The binder covers a patch made of a helix, the neighboring strands and loops, and the C-terminal tail of a molybdopterin-guanine dinucleotide biosynthesis protein B (MobB) domain-containing protein from Methanocorpusculaceae. The structures and binding effects that follow, however believable, are computed and have not been measured.

Target sequence: MRVINIIGHSNSGKTTLVTKLVPLLANVGTVCTIKHMGHHIWELPPGKDTTVHFEAGASCGAGIDAEKTVLTLRGTDVYLVLDFYAWMGYEYAVVEGFKEEGFSCAVLGDLAADNCILTDPTVEELFAARDMFDEYVPKR

Starting binder: NKMTEEEREEAYDEVVQRLVDVARANRRFVAAVKANGGKETPEVKAAERASIQAVQELIEAVDYYQSN

Structure prediction before any mutation:
């Protein structure tokens, strides 16, 4: 599984780049995504049943319908999710943020990174370089 | 009641496997709904129950992993 990490300062256009890249990758392989919501507690959609269950103290919650499953898990890290994705057999994982984890990355703006493959790429440049990014080795 | 490092690693692997099982059960449920034209047939109900059971097993695995 290739991990395509996109990093940059807040409002650098990371999300816009991810939303353009994912359709291109989906044409050539299977794609999953992860986003770092920052060090702030991410607010779940208020008034949703799964949000209410989580706020009541559930360790794990799920919503299941005829199209999808949504999971809410306490205290997980990016490596638990990446290991799950790798075991599912996804070919590309697009990781938005997690700048301190040391993934090979595309950098938007002036953020310093030792493992930079591309700086301020277009979506076409990033897609063309997709196989230059490191392969993920499961932590387990 | 603390886990050993080995026990914690096994509990972690269990959570990953239960996540895989939930994703696969959901794919089977979606496929069953499509194959039955969106009707609530015995096949769709069985696939839904399998999906619910996979989530229950995941909840138990997560609770065990996080309890230590």
């Amino acid at each position: 599984m290739r991990v395509i990490n996109i990093i940059g300062h807040s409002n650098s256009g990371k999300t816009t780049l991810v939303t353009k890249l994912v359709p291109l990758l989906a044409n050539v392989g299977t794609v999953c995504t992860i986003k770092h919501m920052g060090h702030h507690i991410w607010e779940l959609p208020p008034g949703k049943d799964t949000t209410v269950h989580f706020e009541a103290g559930a360790s794990c919650g799920a919503g299941i319908d005829a199209e999808k499953t949504v999971l809410t898990l306490r205290g997980t890290d990016v490596y638990l999710v990446l290991d799950f994705y790798a075991w599912m057999g996804y070919e590309y994982a697009v990781v938005e943020g997690f700048k301190e984890e040391g993934f090979s990355c595309a950098v938007l703006g002036d953020l310093a990174a030792d493992n930079c493959i591309l700086t301020d790429p277009t979506v076409e440049e990033l897609f063309a370089a997709r196989d230059m990014f490191d392969e993920y080795v499961p932590k387990r | 009641n603390k886990m050993t490092e080995e026990e914690r690693e096994e509990a972690y692997d269990e959570v990953v496997q239960r996540l895989v099982d939930v994703a696969r059960a959901n794919r089977r449920f979606v496929a069953a709904v499509k194959a039955n034209g969106g009707k609530e047939t015995p096949e769709v109900k069985a696939a839904e129950r399998a999906s619910i059971q996979a989530v229950q097993e995941l909840i138990e695995a997560v609770d065990y992993y996080q309890s230590n």

This 68-residue minibinder lays its first helix across the target's Leu80, Phe84, Trp87 and Met88, and its second across the strands bearing Cys60, Ile64 and Leu71. Each design modifies the working design, the best so far, which is initially the starting binder. Swapped residues always belong to the binder, and the partners they touch belong to the target.

The first design has phenylalanine in place of Val20, which packs against Phe84 and Met88, and isoleucine in place of Val62, which touches Cys60. The modelled interaction gets much weaker, and no reliable binding position emerges. Both side chains grow, so crowding is plausible, but neither swap can be singled out.

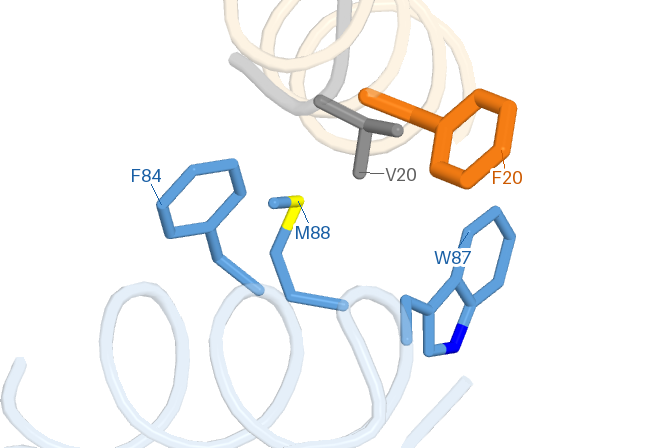
Phenylalanine in place of Val20 near Phe84, Trp87 and Met88, with the old side chain gray, the new one orange and target residues blue. Each close-up shows one of several predicted models, with close polar atoms joined by dashes; the text counts only contacts that most of the models share.

Next comes lysine in place of Glu9, a salt-bridge partner of Arg140, with threonine in place of Ile59, which rests on Cys60. The predicted effect is neutral, and the working design stays. Lys9 finds no lasting partner, while Thr59 still touches Cys60. The salt bridge may be dispensable, or its loss offset elsewhere.

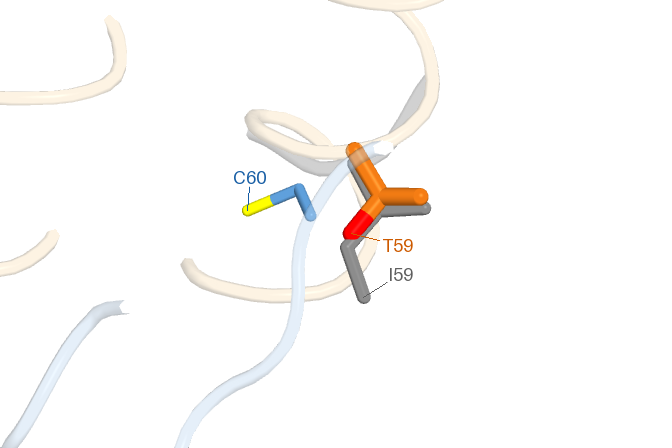
Threonine in place of Ile59, beside the target's Cys60.

Another design puts serine in place of Ile59 and leucine in place of Val62, both of which contact Cys60. The calculation favors the pair, and this becomes the working design. The binder's Ser59 only grazes the target, but Leu62 reaches Leu73, and the binder's Gln66 gains a hydrogen bond to the Gly75 backbone. Leucine's longer reach may help, though the swaps share the credit.

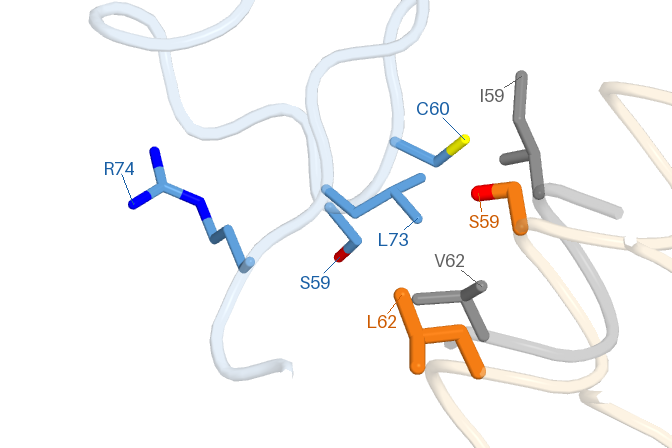
Leucine in place of Val62 and serine in place of Ile59, near the target's Ser59, Cys60, Leu73 and Arg74.

Now take threonine in place of Asp13, which forms a salt bridge with Arg140. The modelled interaction gets stronger, and the swap is kept. Thr13 packs against Trp87, as does the binder's Gln17. An uncharged side chain probably suits the edge of this aromatic ring better than a carboxylate does.

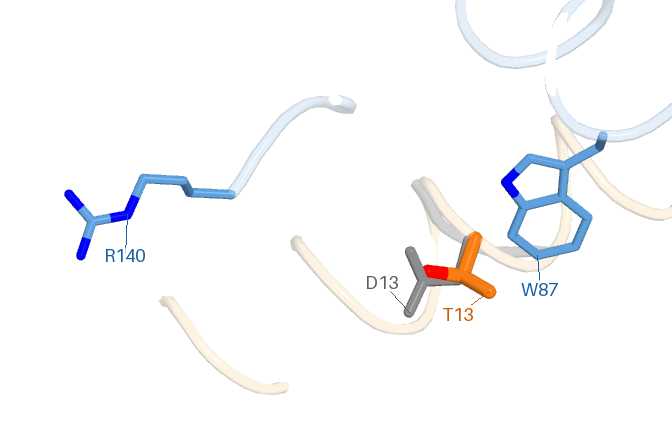
Threonine in place of Asp13, with the target's Trp87 and Arg140.

The binder's Tyr12 packs against Leu80, Asp83 and Lys139, and hydrogen-bonds to Asp83 and the Tyr79 backbone. With histidine in place of Tyr12, the predicted effect is strongly negative. His12 still touches Leu80 and Asp83 but makes neither hydrogen bond, presumably because it cannot reach as far as the tyrosine hydroxyl.

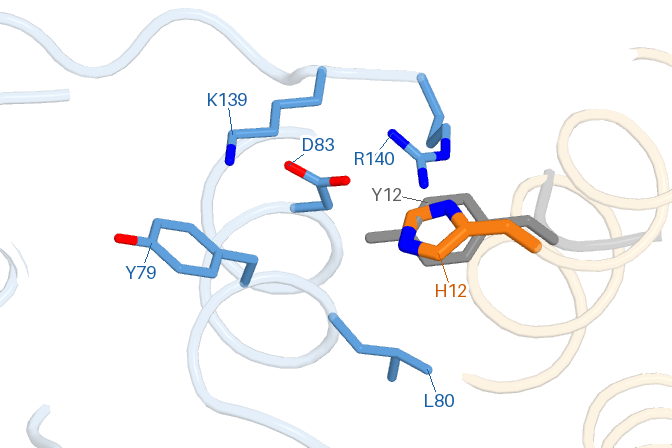
Histidine in place of Tyr12, near the target's Tyr79, Leu80 and Asp83.

The following design has aspartate in place of Glu10, which has no stable contact, and glutamine in place of Asn26, which touches Lys68 and hydrogen-bonds to Thr69. The predicted effect is positive, and both swaps carry forward. Asp10 forms a salt bridge with Arg140, while the longer Gln26 keeps the old contacts and adds a hydrogen bond to the Asp65 backbone. Either polar link could explain the gain.

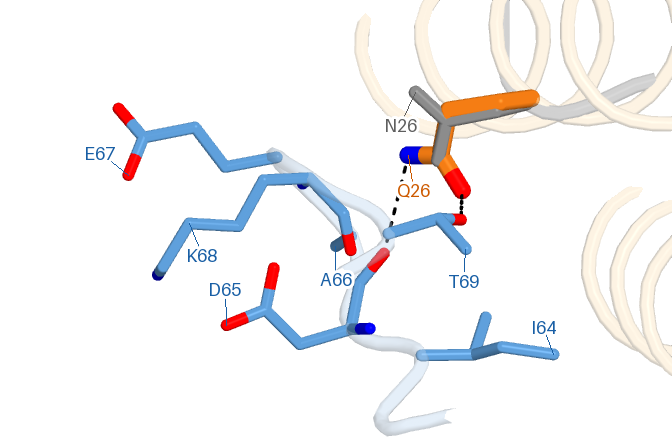
Glutamine in place of Asn26, beside the target's Asp65, Lys68 and Thr69.

Consider isoleucine in place of Val16, which lies against Asp83, Phe84 and Trp87, together with tyrosine in place of Gln26, the partner of Asp65, Lys68 and Thr69. This design is disfavored by the calculation. Tyr26 makes several backbone hydrogen bonds but loses the bond to Thr69, and Ile16 loses Phe84. The binder's second helix also sheds contacts, so the extra bulk may unseat it.

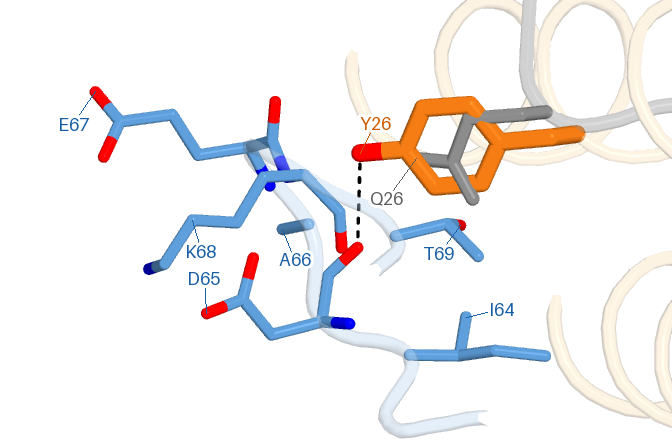
Tyrosine in place of Gln26, along the target's stretch from Ile64 to Thr69.

The next pair is valine in place of Ala23, which sits against Phe84 and Met88, and tyrosine in place of the binder's Ser59, which touches Cys60. The modelled interaction gets far weaker. Val23 keeps its partners and Tyr59 bonds to the backbone of Gly61 and Ala62, yet the binder's Leu58 loses Cys60 and Leu71. The new contacts may come at the expense of existing packing.

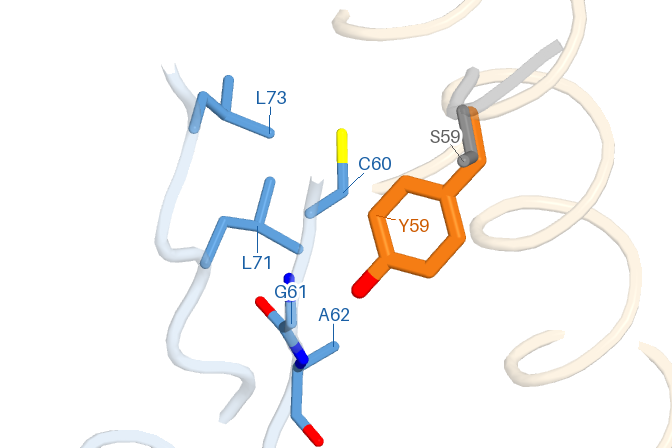
Tyrosine in place of the binder's Ser59, near the target's Cys60, Gly61 and Ala62.

The binder's Leu19 packs against Leu80 and Phe84. Phenylalanine in place of Leu19 weakens the modelled interaction. The ring additionally reaches Leu71 and Leu73, but the binder's Leu58 loses Leu71. Leucine seems to fit this hydrophobic site already, and a larger group may displace its neighbor.

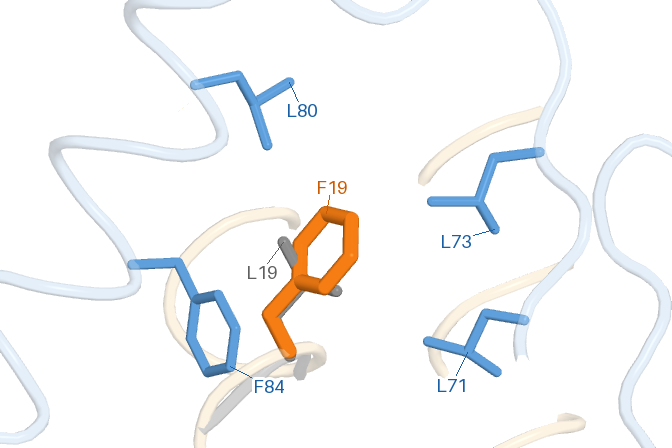
Phenylalanine in place of Leu19, among the target's Leu71, Leu73, Leu80 and Phe84.

Then we try histidine in place of Gln26, which bonds to Asp65 and Thr69, with glutamate in place of Phe29, which covers Ile64, Asp65 and Ala66. The calculation strongly disfavors this design and cannot place it with confidence. One possible cause is the exchange of a packing ring for a negative charge near Asp65.

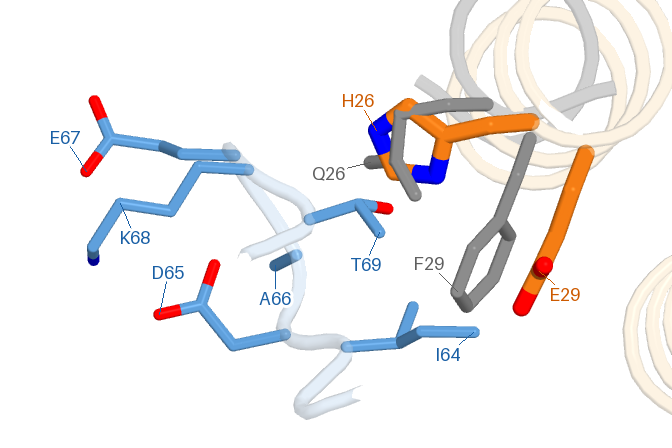
Histidine in place of Gln26 and glutamate in place of Phe29, near the target's Ile64, Asp65, Ala66 and Thr69.

The binder's Tyr12 now bonds to Asp83 and the backbone of Tyr79 and Leu80, and also touches Lys139 and Arg140. Putting leucine in place of Tyr12 has a large negative predicted effect. Leu12 touches only Arg140, and the binder's Asp10 loses its salt bridge. A purely hydrophobic side chain apparently cannot anchor this partly polar site.

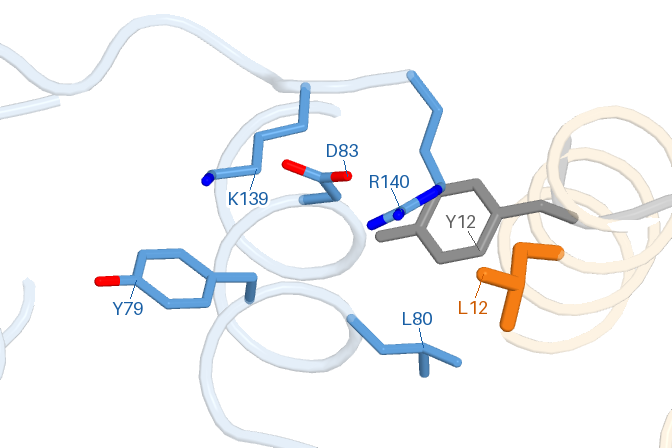
Leucine in place of Tyr12, with the target's Tyr79, Leu80, Asp83 and Arg140.

Another design uses tryptophan in place of both Val15, which touches Leu80, and Leu19, which touches Leu80 and Phe84. The modelled interaction weakens sharply, leaving no trustworthy arrangement of the complex. Two large rings one helical turn apart probably overfill the space.

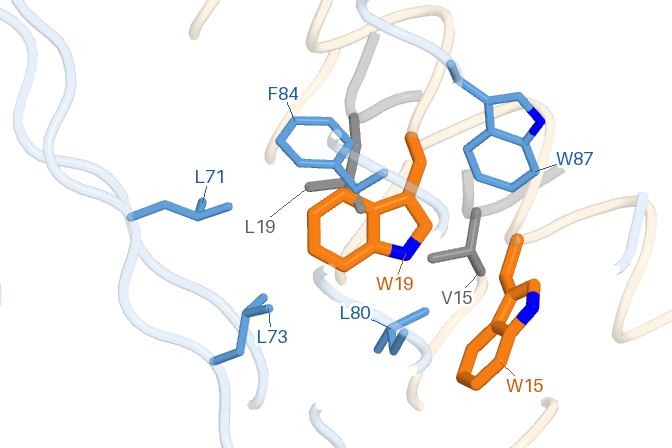
Tryptophan in place of Val15 and Leu19, near the target's Leu71, Leu73, Leu80 and Phe84.

Now histidine in place of Gln26, the hydrogen-bond partner of Asp65 and Thr69, appears alone. The calculation shows no clear preference, so glutamine stays. His26 preserves both bonds and adds one to the Lys68 backbone, although some packing is lost elsewhere. This tolerance points to Glu29 as the likely problem in the earlier pair.

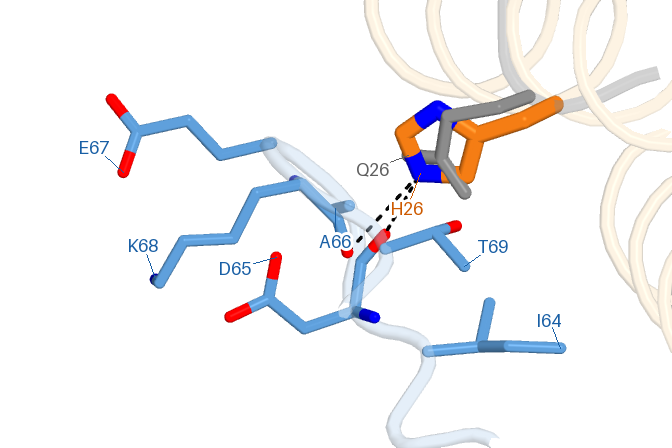
Histidine in place of Gln26, beside the target's Asp65, Lys68 and Thr69.

With glutamate in place of Leu19, which rests on Leu80 and Phe84, the predicted effect is strongly negative. No dependable binding position is found. Burying a charge among hydrophobic side chains would cost it its water with nothing in return, which is the likely reason.

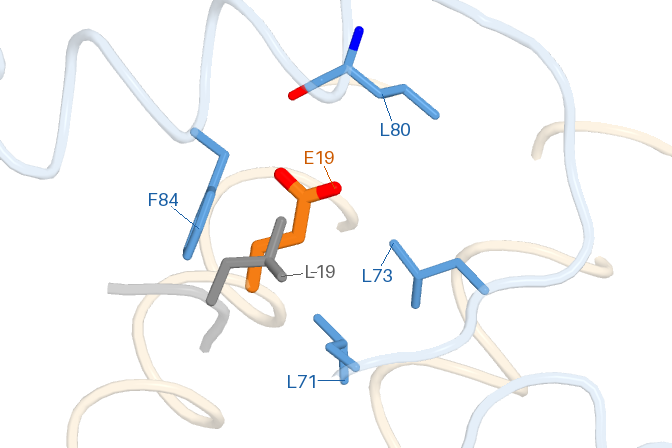
Glutamate in place of Leu19, among the target's Leu71, Leu73, Leu80 and Phe84.

The binder's Val20 currently touches Phe84, Trp87 and Met88. Tyrosine in place of Val20 is heavily disfavored by the calculation. Tyr20 retains only Met88, and the binder's Thr13 loses Trp87. Together with the earlier phenylalanine design, this suggests too little room for a ring.

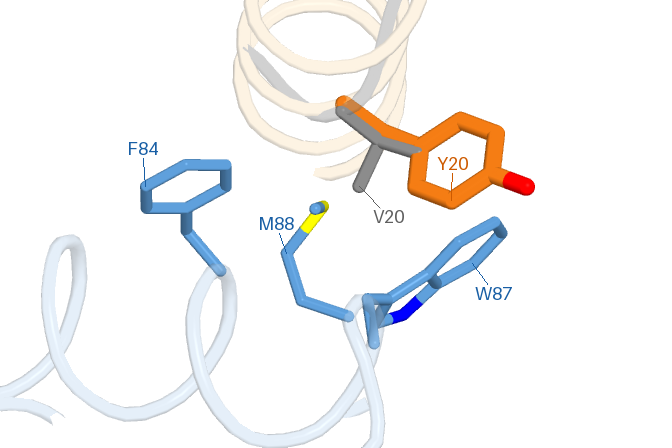
Tyrosine in place of Val20, with the target's Phe84, Trp87 and Met88.

The next design combines asparagine in place of Tyr12, which bonds to Tyr79, Leu80 and Asp83, with glutamate in place of Ala23, which packs against Phe84 and Met88. The modelled interaction gets much weaker. Asn12 keeps only the Asp83 bond, while Glu23 holds a charge against the same hydrophobic partners. Either swap could be costly.

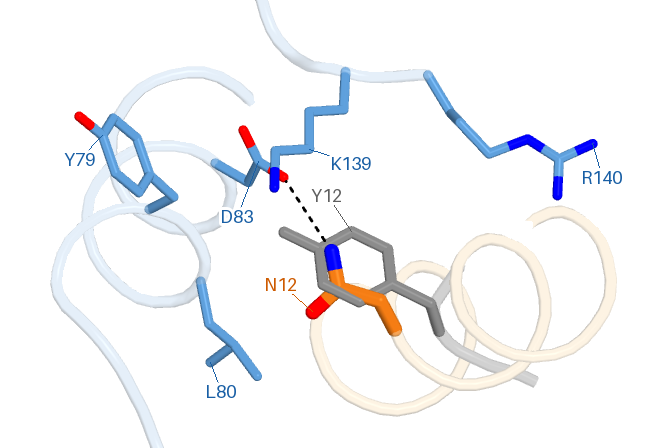
Asparagine in place of Tyr12, near the target's Tyr79, Leu80 and Asp83.

We then have phenylalanine in place of Tyr12, with its bonds to Tyr79, Leu80 and Asp83, and serine in place of Leu19, with its packing on Leu80 and Phe84. The predicted effect is very negative, and the binder's placement is uncertain. One swap removes a hydroxyl and the other removes hydrophobic bulk, but their costs cannot be separated.

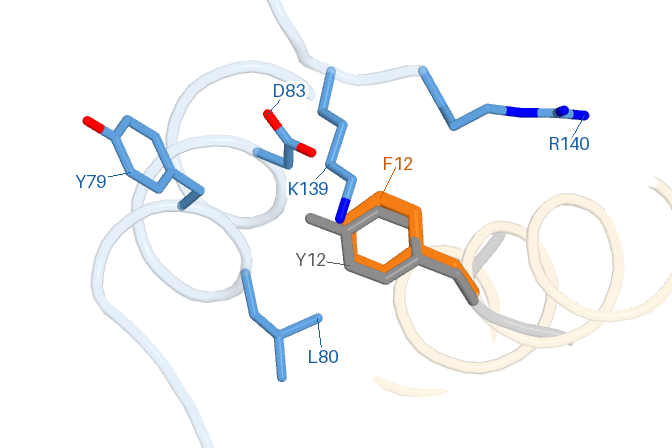
Phenylalanine in place of Tyr12, overlaid on the earlier design's pose, near the target's Tyr79, Leu80 and Asp83.

Now consider tyrosine in place of Thr13, which touches Trp87 and hydrogen-bonds to Arg140, plus serine in place of Val30, which touches Glu67. The modelled interaction gets much stronger, and both swaps are kept. Tyr13 packs against Trp87 and Arg140, and Ser30 bonds to the Ala66 backbone. An aromatic face suits both tryptophan and arginine, and a small hydroxyl suits an exposed backbone, so both swaps may contribute.

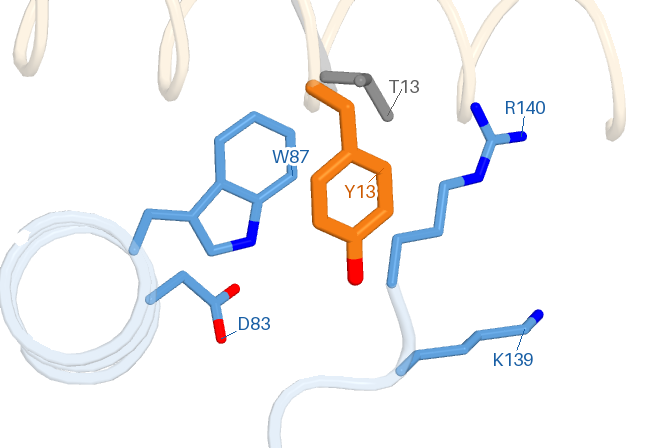
Tyrosine in place of Thr13, with the target's Trp87 and Arg140.

This design is the best overall, with a confidently modelled interface and far stronger predicted binding than the start. It carries Asp10, Tyr13, Gln26, Ser30, Ser59 and Leu62.

Final binder: NKMTEEEREDAYYEVVQRLVDVARAQRRFSAAVKANGGKETPEVKAAERASIQAVQELSEALDYYQSN

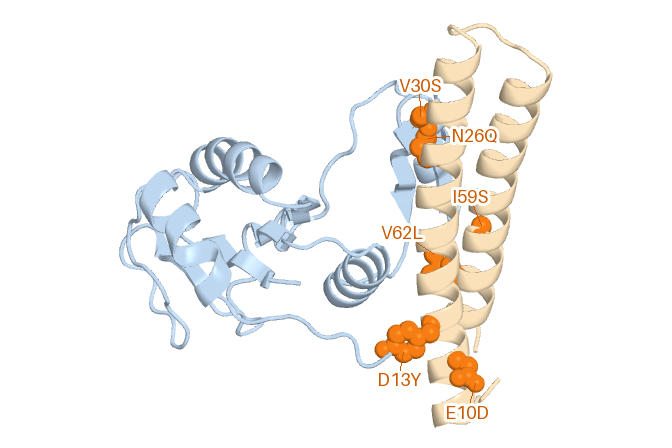
The final complex, with the target pale blue, the binder pale orange and side chains that differ from the start as orange spheres.

For this target, the predictions favor a hydrophobic center of modest side chains: binder Leu19, Val20 and Ala23 against the target's Leu80, Phe84 and Met88. They favor tyrosine at binder position 12, whose length and hydroxyl suit the target's Asp83 and nearby backbone. Around these, on evidence from paired swaps, they favor tyrosine at 13 against Trp87 and Arg140, an acid at 10 for Arg140, serine at 59 and leucine at 62 reaching Leu73. Along the target's stretch from Ile64 to Thr69, they favor phenylalanine at 29 flanked by hydrogen bonders, with glutamine or histidine at 26 and serine at 30. They disfavor replacing Tyr12, rings at 19 or 20, charge at 19 and probably 29, and added bulk that gains contacts while displacing existing ones.